# Mutating an antibody Fv against acylphosphatase

The antibody covers two helices of acylphosphatase, their neighbouring loops and a bit of strand near the C-terminus. This surface mixes aromatic side chains with charged ones, especially arginines.

Target sequence: MRLTALVSGHVQGVGYRLFVQRYARDLGLHGYAENLSDGKVEVIAEGDEDALNRLLHWLRRGPPHARVQAVDTQYSEETGLREFHIY

Starting Fv: VH: QVQLQQSGPRLVRPSQTLSLTCAISGDSVSGAFVFWSWIRQSPSRGLEWLGRTQYDDEWFNDYAVSVKSRITVNPDTSRNQFTLQLNSVTPEDTALYYCARWTPFVEGDDGPGTEYWGQGTLVTVSS VL: QSALTQPASVSGSPGQSITISCTGTSSNIGSSSNINWYQQHPDKAPKVLLYEVNKRPSGVSSRFSGSKSGNTASLTISGLQAEDQADYHCSSKTSSGKTVFGGGTKLTVL

The two are predicted to dock like this:
Amino acid sequence: MRLTALVSGHVQGVGYRLFVQRYARDLGLHGYAENLSDGKVEVIAEGDEDALNRLLHWLRRGPPHARVQAVDTQYSEETGLREFHIY
Amino acid sequence: QVQLQQSGPRLVRPSQTLSLTCAISGDSVSGAFVFWSWIRQSPSRGLEWLGRTQYDDEWFNDYAVSVKSRITVNPDTSRNQFTLQLNSVTPEDTALYYCARWTPFVEGDDGPGTEYWGQGTLVTVSS
Amino acid sequence: QSALTQPASVSGSPGQSITISCTGTSSNIGSSSNINWYQQHPDKAPKVLLYEVNKRPSGVSSRFSGSKSGNTASLTISGLQAEDQADYHCSSKTSSGKTVFGGGTKLTVL
Repeated sequence: MRLTALVSGHVQGVGYRLFVQRYARDLGLHGYAENLSDGKVEVIAEGDEDALNRLLHWLRRGPPHARVQAVDTQYSEETGLREFHIY
Repeated sequence: QVQLQQSGPRLVRPSQTLSLTCAISGDSVSGAFVFWSWIRQSPSRGLEWLGRTQYDDEWFNDYAVSVKSRITVNPDTSRNQFTLQLNSVTPEDTALYYCARWTPFVEGDDGPGTEYWGQGTLVTVSS
Repeated sequence: QSALTQPASVSGSPGQSITISCTGTSSNIGSSSNINWYQQHPDKAPKVLLYEVNKRPSGVSSRFSGSKSGNTASLTISGLQAEDQADYHCSSKTSSGKTVFGGGTKLTVL
């Protein structure tokens, strides 16, 4: 299963992508977290549905210095991404 | 300075429930961003991750496939501890049991948080 | 049987380099960046030596290095010292977020 998430708020420059990478890797998920030019973070994660739902909890929380205002999500079929990267 | 102190019986009869406690000082069992785990070690199987609990607005548990039908990990916030219960034990469950604290993220990018392990409890399952 | 395969023992002399292998499958080592190495001295709990394939926690010597190729992760110890005599374990996350370990390798320093 694939989760596509767009994260809004004060989420760039606060360790958000590293936070997401560490928890995604702990959950066995593959994909990436990427800063977008509009200030949002895009998260693409693929793997087990229960793991994706747990990642979504982390996406909504964020690291201590982030302020997550919204997490817009879509689920789709996975494409076979490997590892979990930051862009 | 996080410390994990284990307690529990060293001998358990087959078919009974193995129950171990890990008491926490220097941190909270319901603390954000951390996992509380049980791992065991035997000569025949080496290290074996059994399961973990974590708090994030609610409790989340995750268990190894090999023990999922028999295991429960229970947090106890009032005593600041977590327990392992393993039902229907056999001699194959004889092992050195560890509790551990782990966090994937530490502010400042020092890598995964420092692992803290309990002292270990050797449990023998025998008649 | 352990989910990851390690040699049962390895030996070396002081000053040599040695490598310990850890072989899994495409569903664990082959697809995961969450691969750890642990050092365990007798009667002690394991300690993290490397995490995320090749990263060292603070206080771990640069003599320890890690790599991964395909379904095999490797720990290399250079400049072998007597205190390196210990058991070494590898671990990986699976595609379902579980942790699996290798069977362990006893390193003897001659």

All structures and outcomes here are computed rather than measured, with each mutation's effect inferred from how a prediction model rates the interface. HC and LC mark heavy- and light-chain residues, and unprefixed residues belong to the target. Numbering is sequential along each chain. Each mutant is built from and compared with the reference, the best design so far.

## LC Ser33Asp

Problem: What does a negative charge do at this CDR-L1 position?

Solution: Predicted binding is essentially unchanged. The serine hydrogen-bonds to Glu83 and rests against Arg25. Aspartate adds a salt bridge to Arg25 and a hydrogen bond to the Phe84 backbone, but puts its charge beside Glu83, so attraction and repulsion may cancel. The starting design remains the reference.

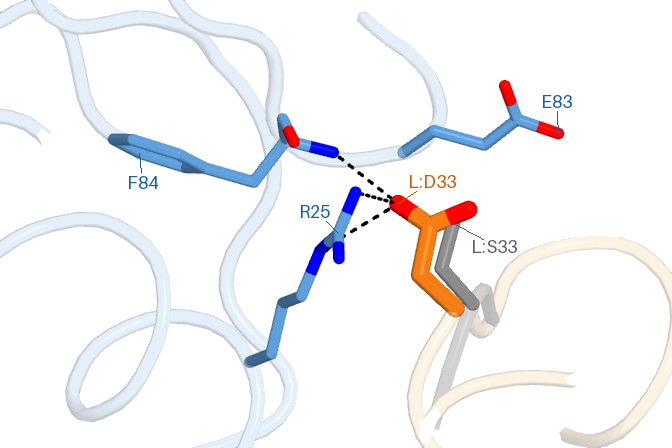
LC Ser33Asp, with the old side chain gray, the new one orange, and target Arg25, Glu83 and Phe84 blue. The close-ups each come from a single predicted structure, whose polar contacts are dashed; only those that persist from model to model count as bonds in the text.

## HC Phe33Ser + HC Phe60Tyr

Problem: What happens when CDR-H1 trades a ring for serine and a CDR-H2 ring acquires a hydroxyl?

Solution: The modelled interface deteriorates. HC Phe33 lies against Phe19, Trp58, Arg61 and Pro64, and serine gives up all this packing while adding a hydrogen bond to Tyr23. HC Tyr60 keeps contact with Arg54 but loses His57. The missing ring is the likelier cause, though the mutations are not tested apart. Neither is kept.

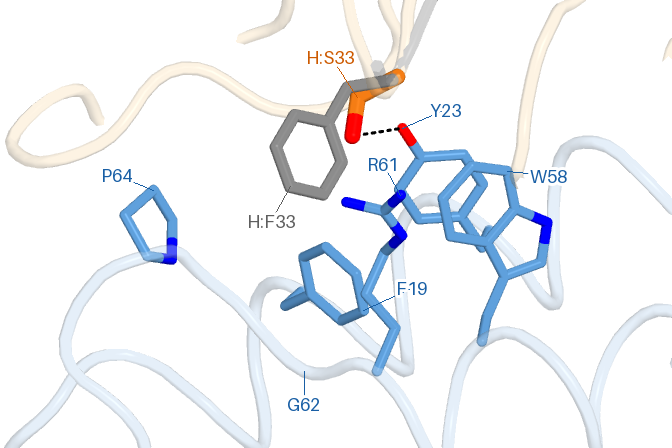
HC Phe33Ser among target Phe19, Tyr23, Trp58, Arg61 and Pro64.

## HC Asp56Leu

Problem: How does leucine compare with aspartate in CDR-H2?

Solution: The mutant is predicted to bind more tightly and becomes the reference. Aspartate forms a salt bridge with Arg61. Leucine forgoes it, still lies against Arg61, and also reaches His57 and Trp58. Covering these rings is probably worth more than the ion pair, whose partners must shed water to meet.

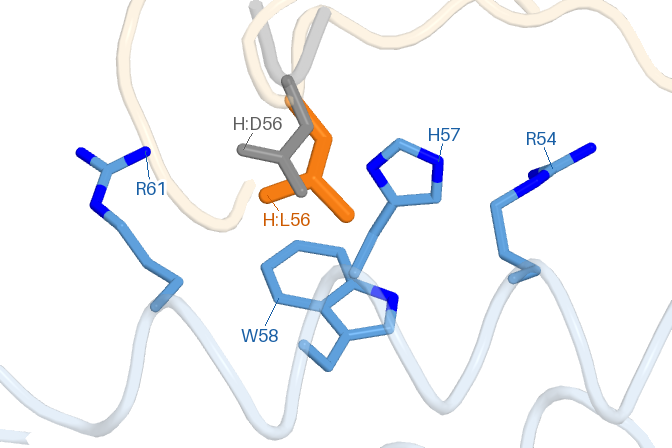
HC Asp56Leu beside target Arg54, His57, Trp58 and Arg61.

## HC Gly111Glu + LC Ser33Asp

Problem: What if the CDR-L1 aspartate returns with a glutamate in CDR-H3?

Solution: The modelled interface improves, and both mutations join the reference. LC Asp33 again bonds to Arg25 and the Phe84 backbone. HC Glu111, like the glycine, only grazes Arg22, but neighbouring HC Pro112 now settles against that arginine.

Since the aspartate alone made no difference earlier, the glutamate may contribute by shifting the loop or complementing the nearby positive charge. It is never tested alone, however, and the reference has changed in between.

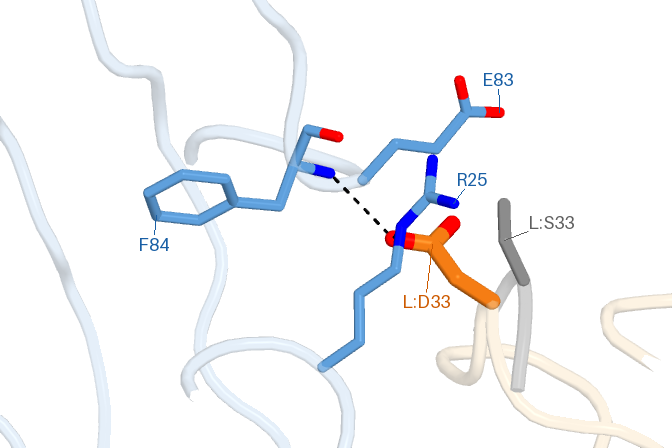
LC Ser33Asp with target Arg25, Glu83 and Phe84.

## LC Thr94Asn

Problem: What comes of exchanging one polar CDR-L3 residue for another?

Solution: Predicted binding holds level, and the mutation is not kept. Both side chains merely brush Gly28, which suggests that neither contributes much.

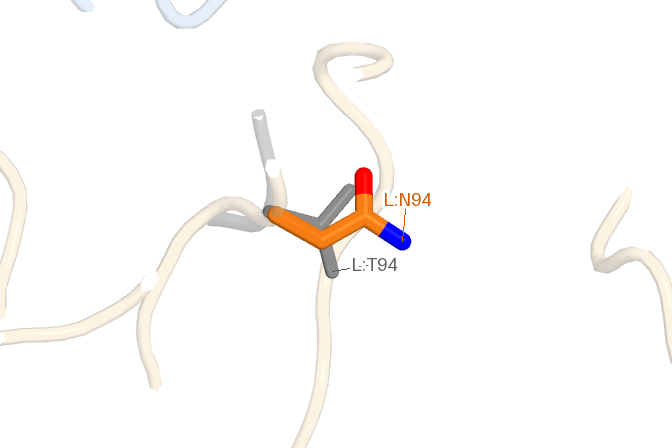
LC Thr94Asn, with no target residue near enough to draw.

## HC Leu56Trp + HC Pro104Thr

Problem: How do tryptophan in CDR-H2 and threonine in CDR-H3 fare together?

Solution: This mutant is predicted to bind far more weakly and is dropped. In the reference, HC Leu56 fits against His57, Trp58 and Arg61, while HC Pro104 sits against Arg22 and Tyr23. The mutant cannot be placed reliably on the target, so its contacts are unknown. Crowding by tryptophan and a looser loop without proline are both possible causes.

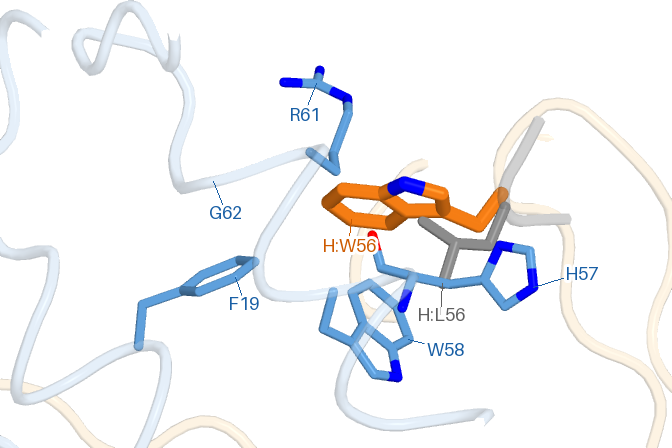
HC Leu56Trp, overlaid on the reference's pose, near target Phe19, His57, Trp58 and Arg61.

## HC Glu111Val + LC Asn34Gln

Problem: What follows from a valine in CDR-H3 and a longer amide in CDR-L1?

Solution: The modelled interface deteriorates, so the reference stands. HC Val111 has no stable contact, not even the glutamate's slight one with Arg22, and adjacent HC Asp110 loses its backbone hydrogen bond to that residue. LC Gln34 still touches Arg25 but lacks the asparagine's hydrogen bond to its backbone. Either mutation could be responsible.

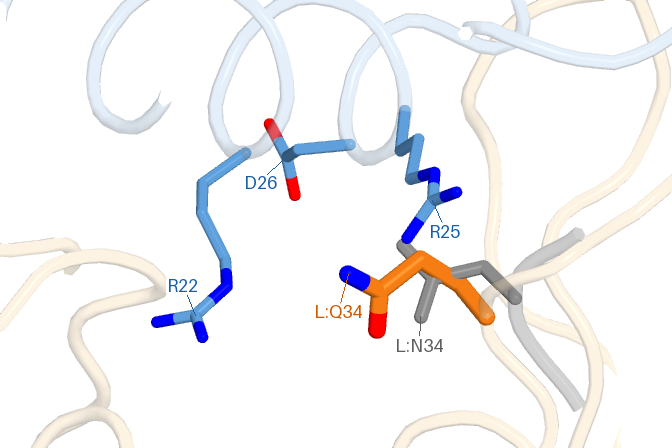
LC Asn34Gln beside target Arg22, Arg25 and Asp26.

## HC Pro104Gly + HC Asp110Gln

Problem: How does the interface respond to glycine and glutamine in CDR-H3?

Solution: Weaker binding is predicted, and neither mutation is kept. Glycine loses the proline's packing against Arg22 and Tyr23, and its backbone hydrogen bond moves from Arg22 to Tyr23. LC Glu52 also loses its salt bridge to Arg22. Because HC Gln110 preserves the aspartate's backbone bond to Arg22, suspicion falls on removing the proline ring, which restrains the loop.

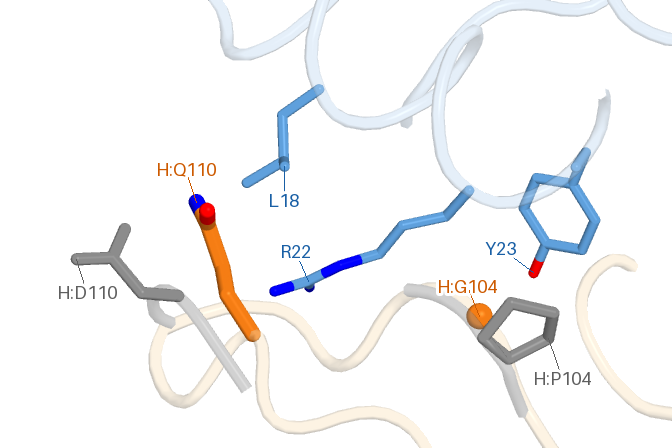
HC Pro104Gly + HC Asp110Gln with target Leu18, Arg22 and Tyr23.

## HC Gln54Tyr + HC Phe105Tyr

Problem: What is the effect of placing tyrosines in CDR-H2 and CDR-H3?

Solution: The mutant is predicted to bind more tightly, making it the new reference. HC Gln54 scarcely reaches Arg54 and Trp58, whereas tyrosine hydrogen-bonds to the first and packs against the second. Nearby, HC Asp57 gains a hydrogen bond to His57. HC Tyr105 keeps the phenylalanine's contacts with Leu18, Phe19, Tyr23 and Pro63. The new contacts point to HC Tyr54, but no mutant isolates it.

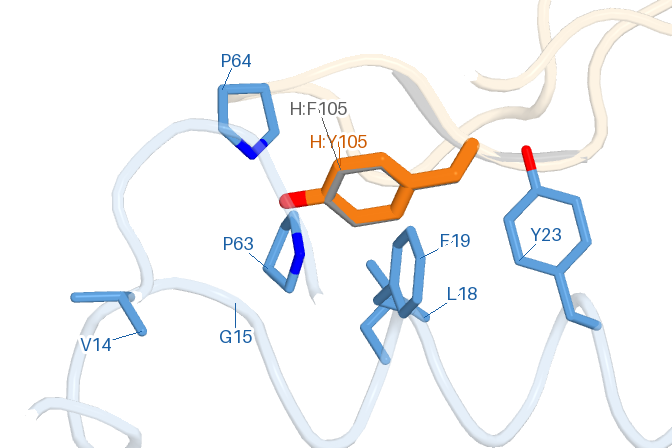
HC Phe105Tyr among target Leu18, Phe19, Tyr23, Pro63 and Pro64.

## LC Lys93Tyr

Problem: How does tyrosine compare with lysine in CDR-L3?

Solution: The modelled interface deteriorates, and lysine stays. Tyrosine still touches Asp26, but offers a neutral hydrogen bond where lysine makes a salt bridge. The positive charge therefore seems to matter, and new contacts between LC Asn34 and Arg25 do not make up the difference.

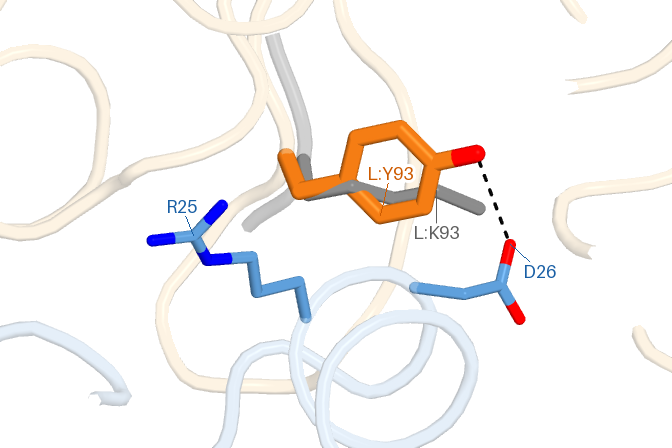
LC Lys93Tyr beside target Arg25 and Asp26.

## HC Phe35Ile + HC Pro104Leu

Problem: What do branched aliphatic side chains do at these CDR-H1 and CDR-H3 positions?

Solution: Predicted binding falls sharply, so both are discarded. HC Phe35 spans Tyr23, Asp26 and Trp58, linking the two target helices, while isoleucine only skims Asp26. HC Leu104 touches Tyr23 and Asp26 but loses the proline's hold on Arg22. Lost aromatic packing and an altered loop may both contribute.

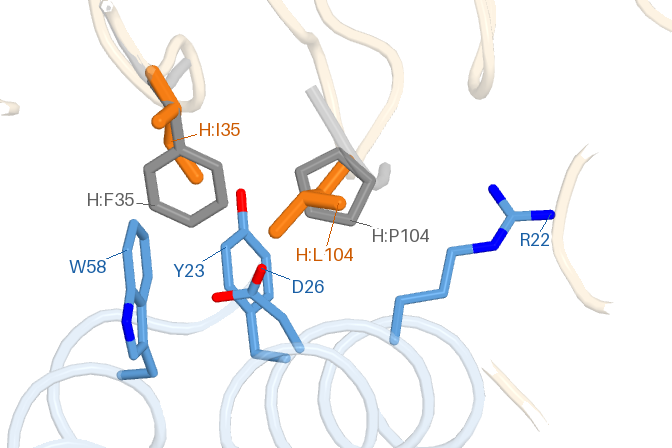
HC Phe35Ile + HC Pro104Leu with target Arg22, Tyr23, Asp26 and Trp58.

## HC Tyr54Asp + HC Phe60Gln

Problem: What happens when polar side chains replace two CDR-H2 rings?

Solution: The mutant is predicted to bind more weakly and is set aside. The rings together engage Arg54, His57 and Trp58, which their replacements hardly reach. HC Asp54 forms no salt bridge with Arg54, and HC Asp57 lets go of His57. This helix appears to suit broad side chains that can cover it.

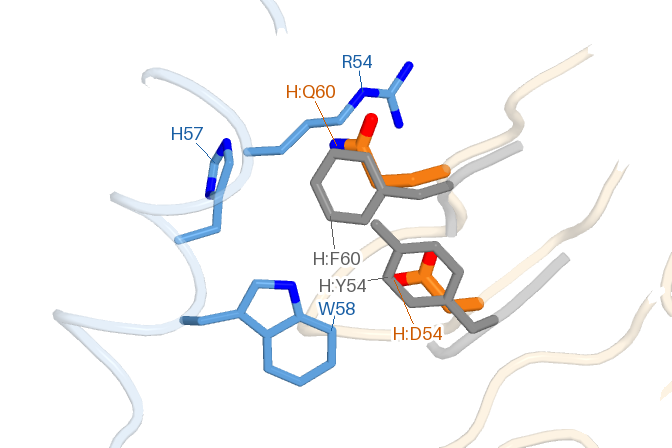
HC Tyr54Asp + HC Phe60Gln near target Arg54, His57 and Trp58.

## HC Tyr105Met + HC Asp110Leu

Problem: How do methionine and leucine fare in CDR-H3?

Solution: The modelled interface is about as good as before, and the reference stays. Methionine keeps Phe19 and Pro63, loses Leu18 and Tyr23, and picks up Pro64. HC Leu110 makes no lasting contact, and the backbone hydrogen bonds from HC positions 104 and 110 to Arg22 disappear. New packing of HC Val106 against Arg22 may compensate.

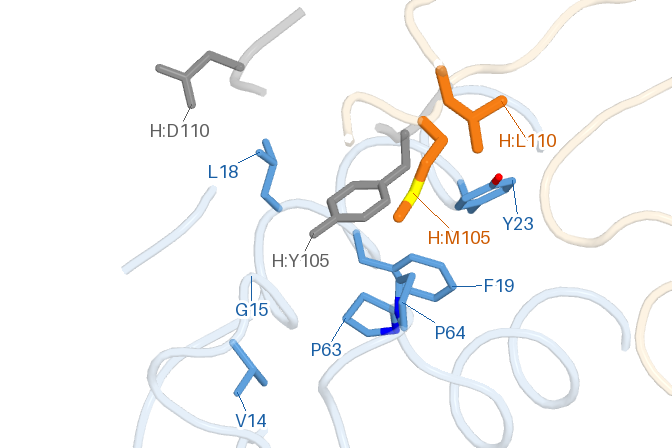
HC Tyr105Met + HC Asp110Leu with target Leu18, Phe19, Tyr23, Pro63 and Pro64.

## HC Glu107Asp

Problem: What does shortening this acidic CDR-H3 side chain do?

Solution: Little changes in predicted binding, so glutamate is retained. It rests against Pro64 and His65, while aspartate touches Pro64 and hydrogen-bonds to His65. Either acid seems to suit this target loop.

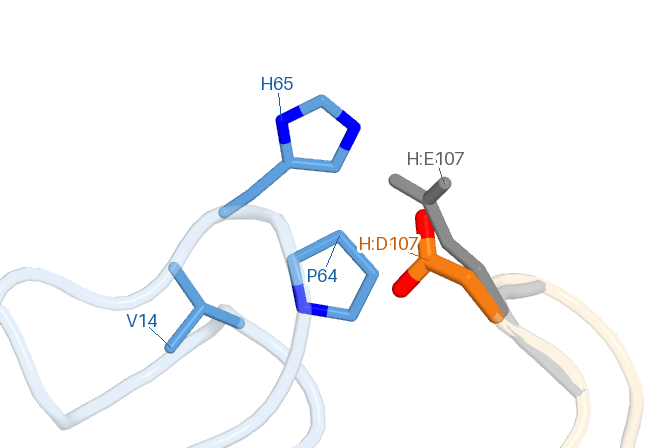
HC Glu107Asp near target Val14, Pro64 and His65.

## LC Asn34His

Problem: How does an imidazole ring compare with an amide in CDR-L1?

Solution: The two are predicted to bind about equally, and the reference is unchanged. Histidine packs against Arg25 and Asp26, which asparagine only brushes in the current reference. The contacts do not explain why this closer fit brings no gain.

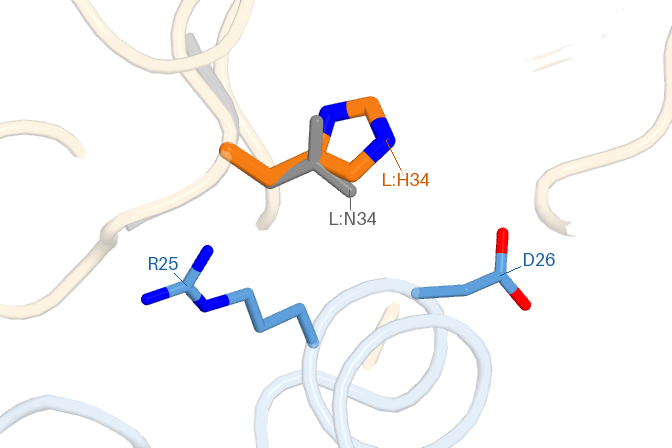
LC Asn34His beside target Arg25 and Asp26.

## HC Leu56Phe + HC Pro104Tyr

Problem: What results from aromatic rings at these CDR-H2 and CDR-H3 positions?

Solution: The modelled interface deteriorates greatly, and the pair is rejected. Yet HC Phe56 keeps leucine's partners, and HC Tyr104 keeps proline's while adding Asp26. Elsewhere, HC Phe33 loses Arg61 and Pro63, and HC Asp57 loses its hydrogen bond to His57. The extra bulk may displace neighbouring loops, but the contacts only partly account for so large a drop.

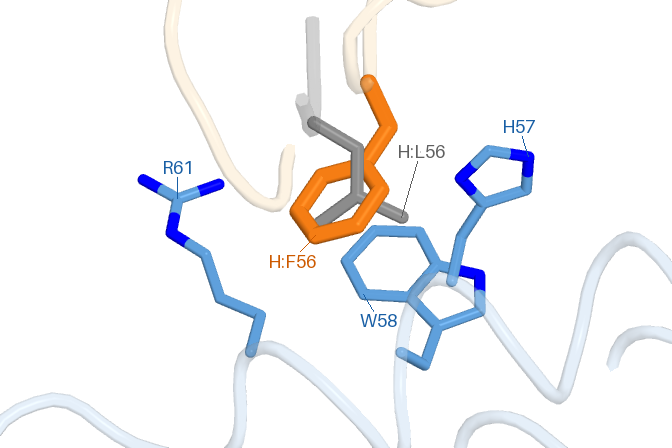
HC Leu56Phe with target His57, Trp58 and Arg61.

## LC Ser31Asn + LC Ser95Asn

Problem: What if serines in CDR-L1 and CDR-L3 become asparagines?

Solution: Predicted binding stays much the same, and neither is adopted. LC Asn31 keeps the serine's backbone hydrogen bond to His30 and adds bonds to Arg82 and the Glu83 backbone. LC position 95 stays at the fringe, near Leu27, Gly28 and Asp48. The new hydrogen bonds may simply replace bonds to water.

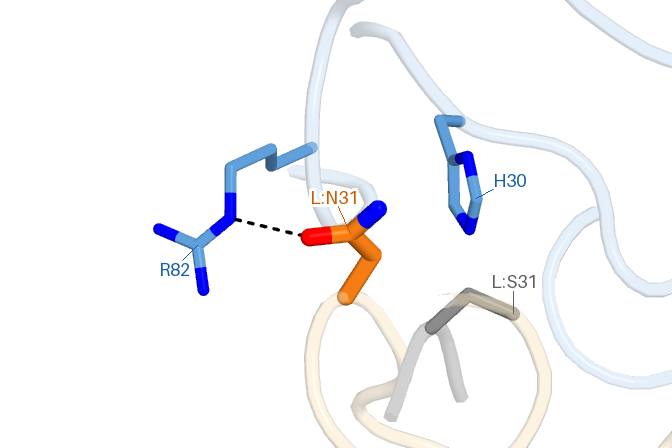
LC Ser31Asn beside target His30 and Arg82.

## HC Gln54Tyr + HC Asp56Leu + HC Phe105Tyr + HC Gly111Glu + LC Ser33Asp

The best design carries these five mutations. Its interface is modelled with confidence, and it is predicted to bind far more tightly than the starting Fv.

Final Fv: VH: QVQLQQSGPRLVRPSQTLSLTCAISGDSVSGAFVFWSWIRQSPSRGLEWLGRTYYLDEWFNDYAVSVKSRITVNPDTSRNQFTLQLNSVTPEDTALYYCARWTPYVEGDDEPGTEYWGQGTLVTVSS VL: QSALTQPASVSGSPGQSITISCTGTSSNIGSSDNINWYQQHPDKAPKVLLYEVNKRPSGVSSRFSGSKSGNTASLTISGLQAEDQADYHCSSKTSSGKTVFGGGTKLTVL

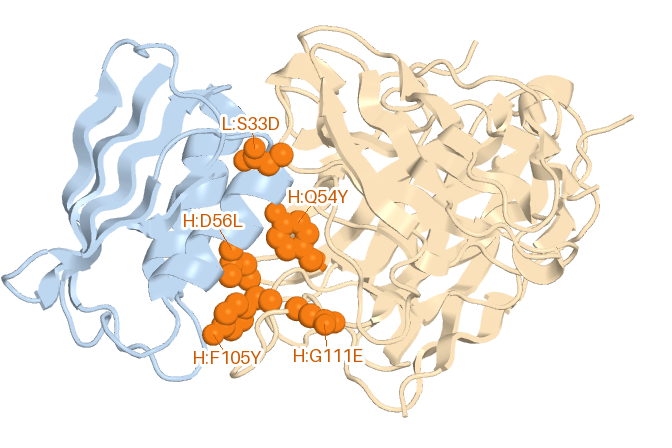
The final complex, with the target pale blue, the binder pale orange and the mutated side chains as orange spheres.

## What this target wants from a binder

Over the helix bearing Arg54, His57, Trp58 and Arg61, the predictions favor hydrophobic cover. Leucine at HC 56 has the clearest support, and paired mutations suggest tyrosine at HC 54 and phenylalanine at HC 60. Phenylalanines at HC 33 and HC 35 reach across to Phe19 and Tyr23 on the other helix.

In CDR-H3, they favor proline at HC 104, against Arg22 and Tyr23. Every mutant replacing it fares worse, although each carries a second mutation. HC 105 appears to suit a large, mostly nonpolar side chain against Phe19 and Pro63, whether tyrosine, phenylalanine or methionine.

Around Arg22, Arg25 and Asp26, they favor complementary charge. LC Lys93 pairs with Asp26 and LC Glu52 with both arginines, while LC Asp33 and HC Glu111 help when introduced together.

The predictions argue against stripping the CDR-H1 and CDR-H2 rings, enlarging HC 56 while replacing HC Pro104, or trading away the salt bridge of LC Lys93. Extra contacts at LC 31 or LC 34 bring no computed gain.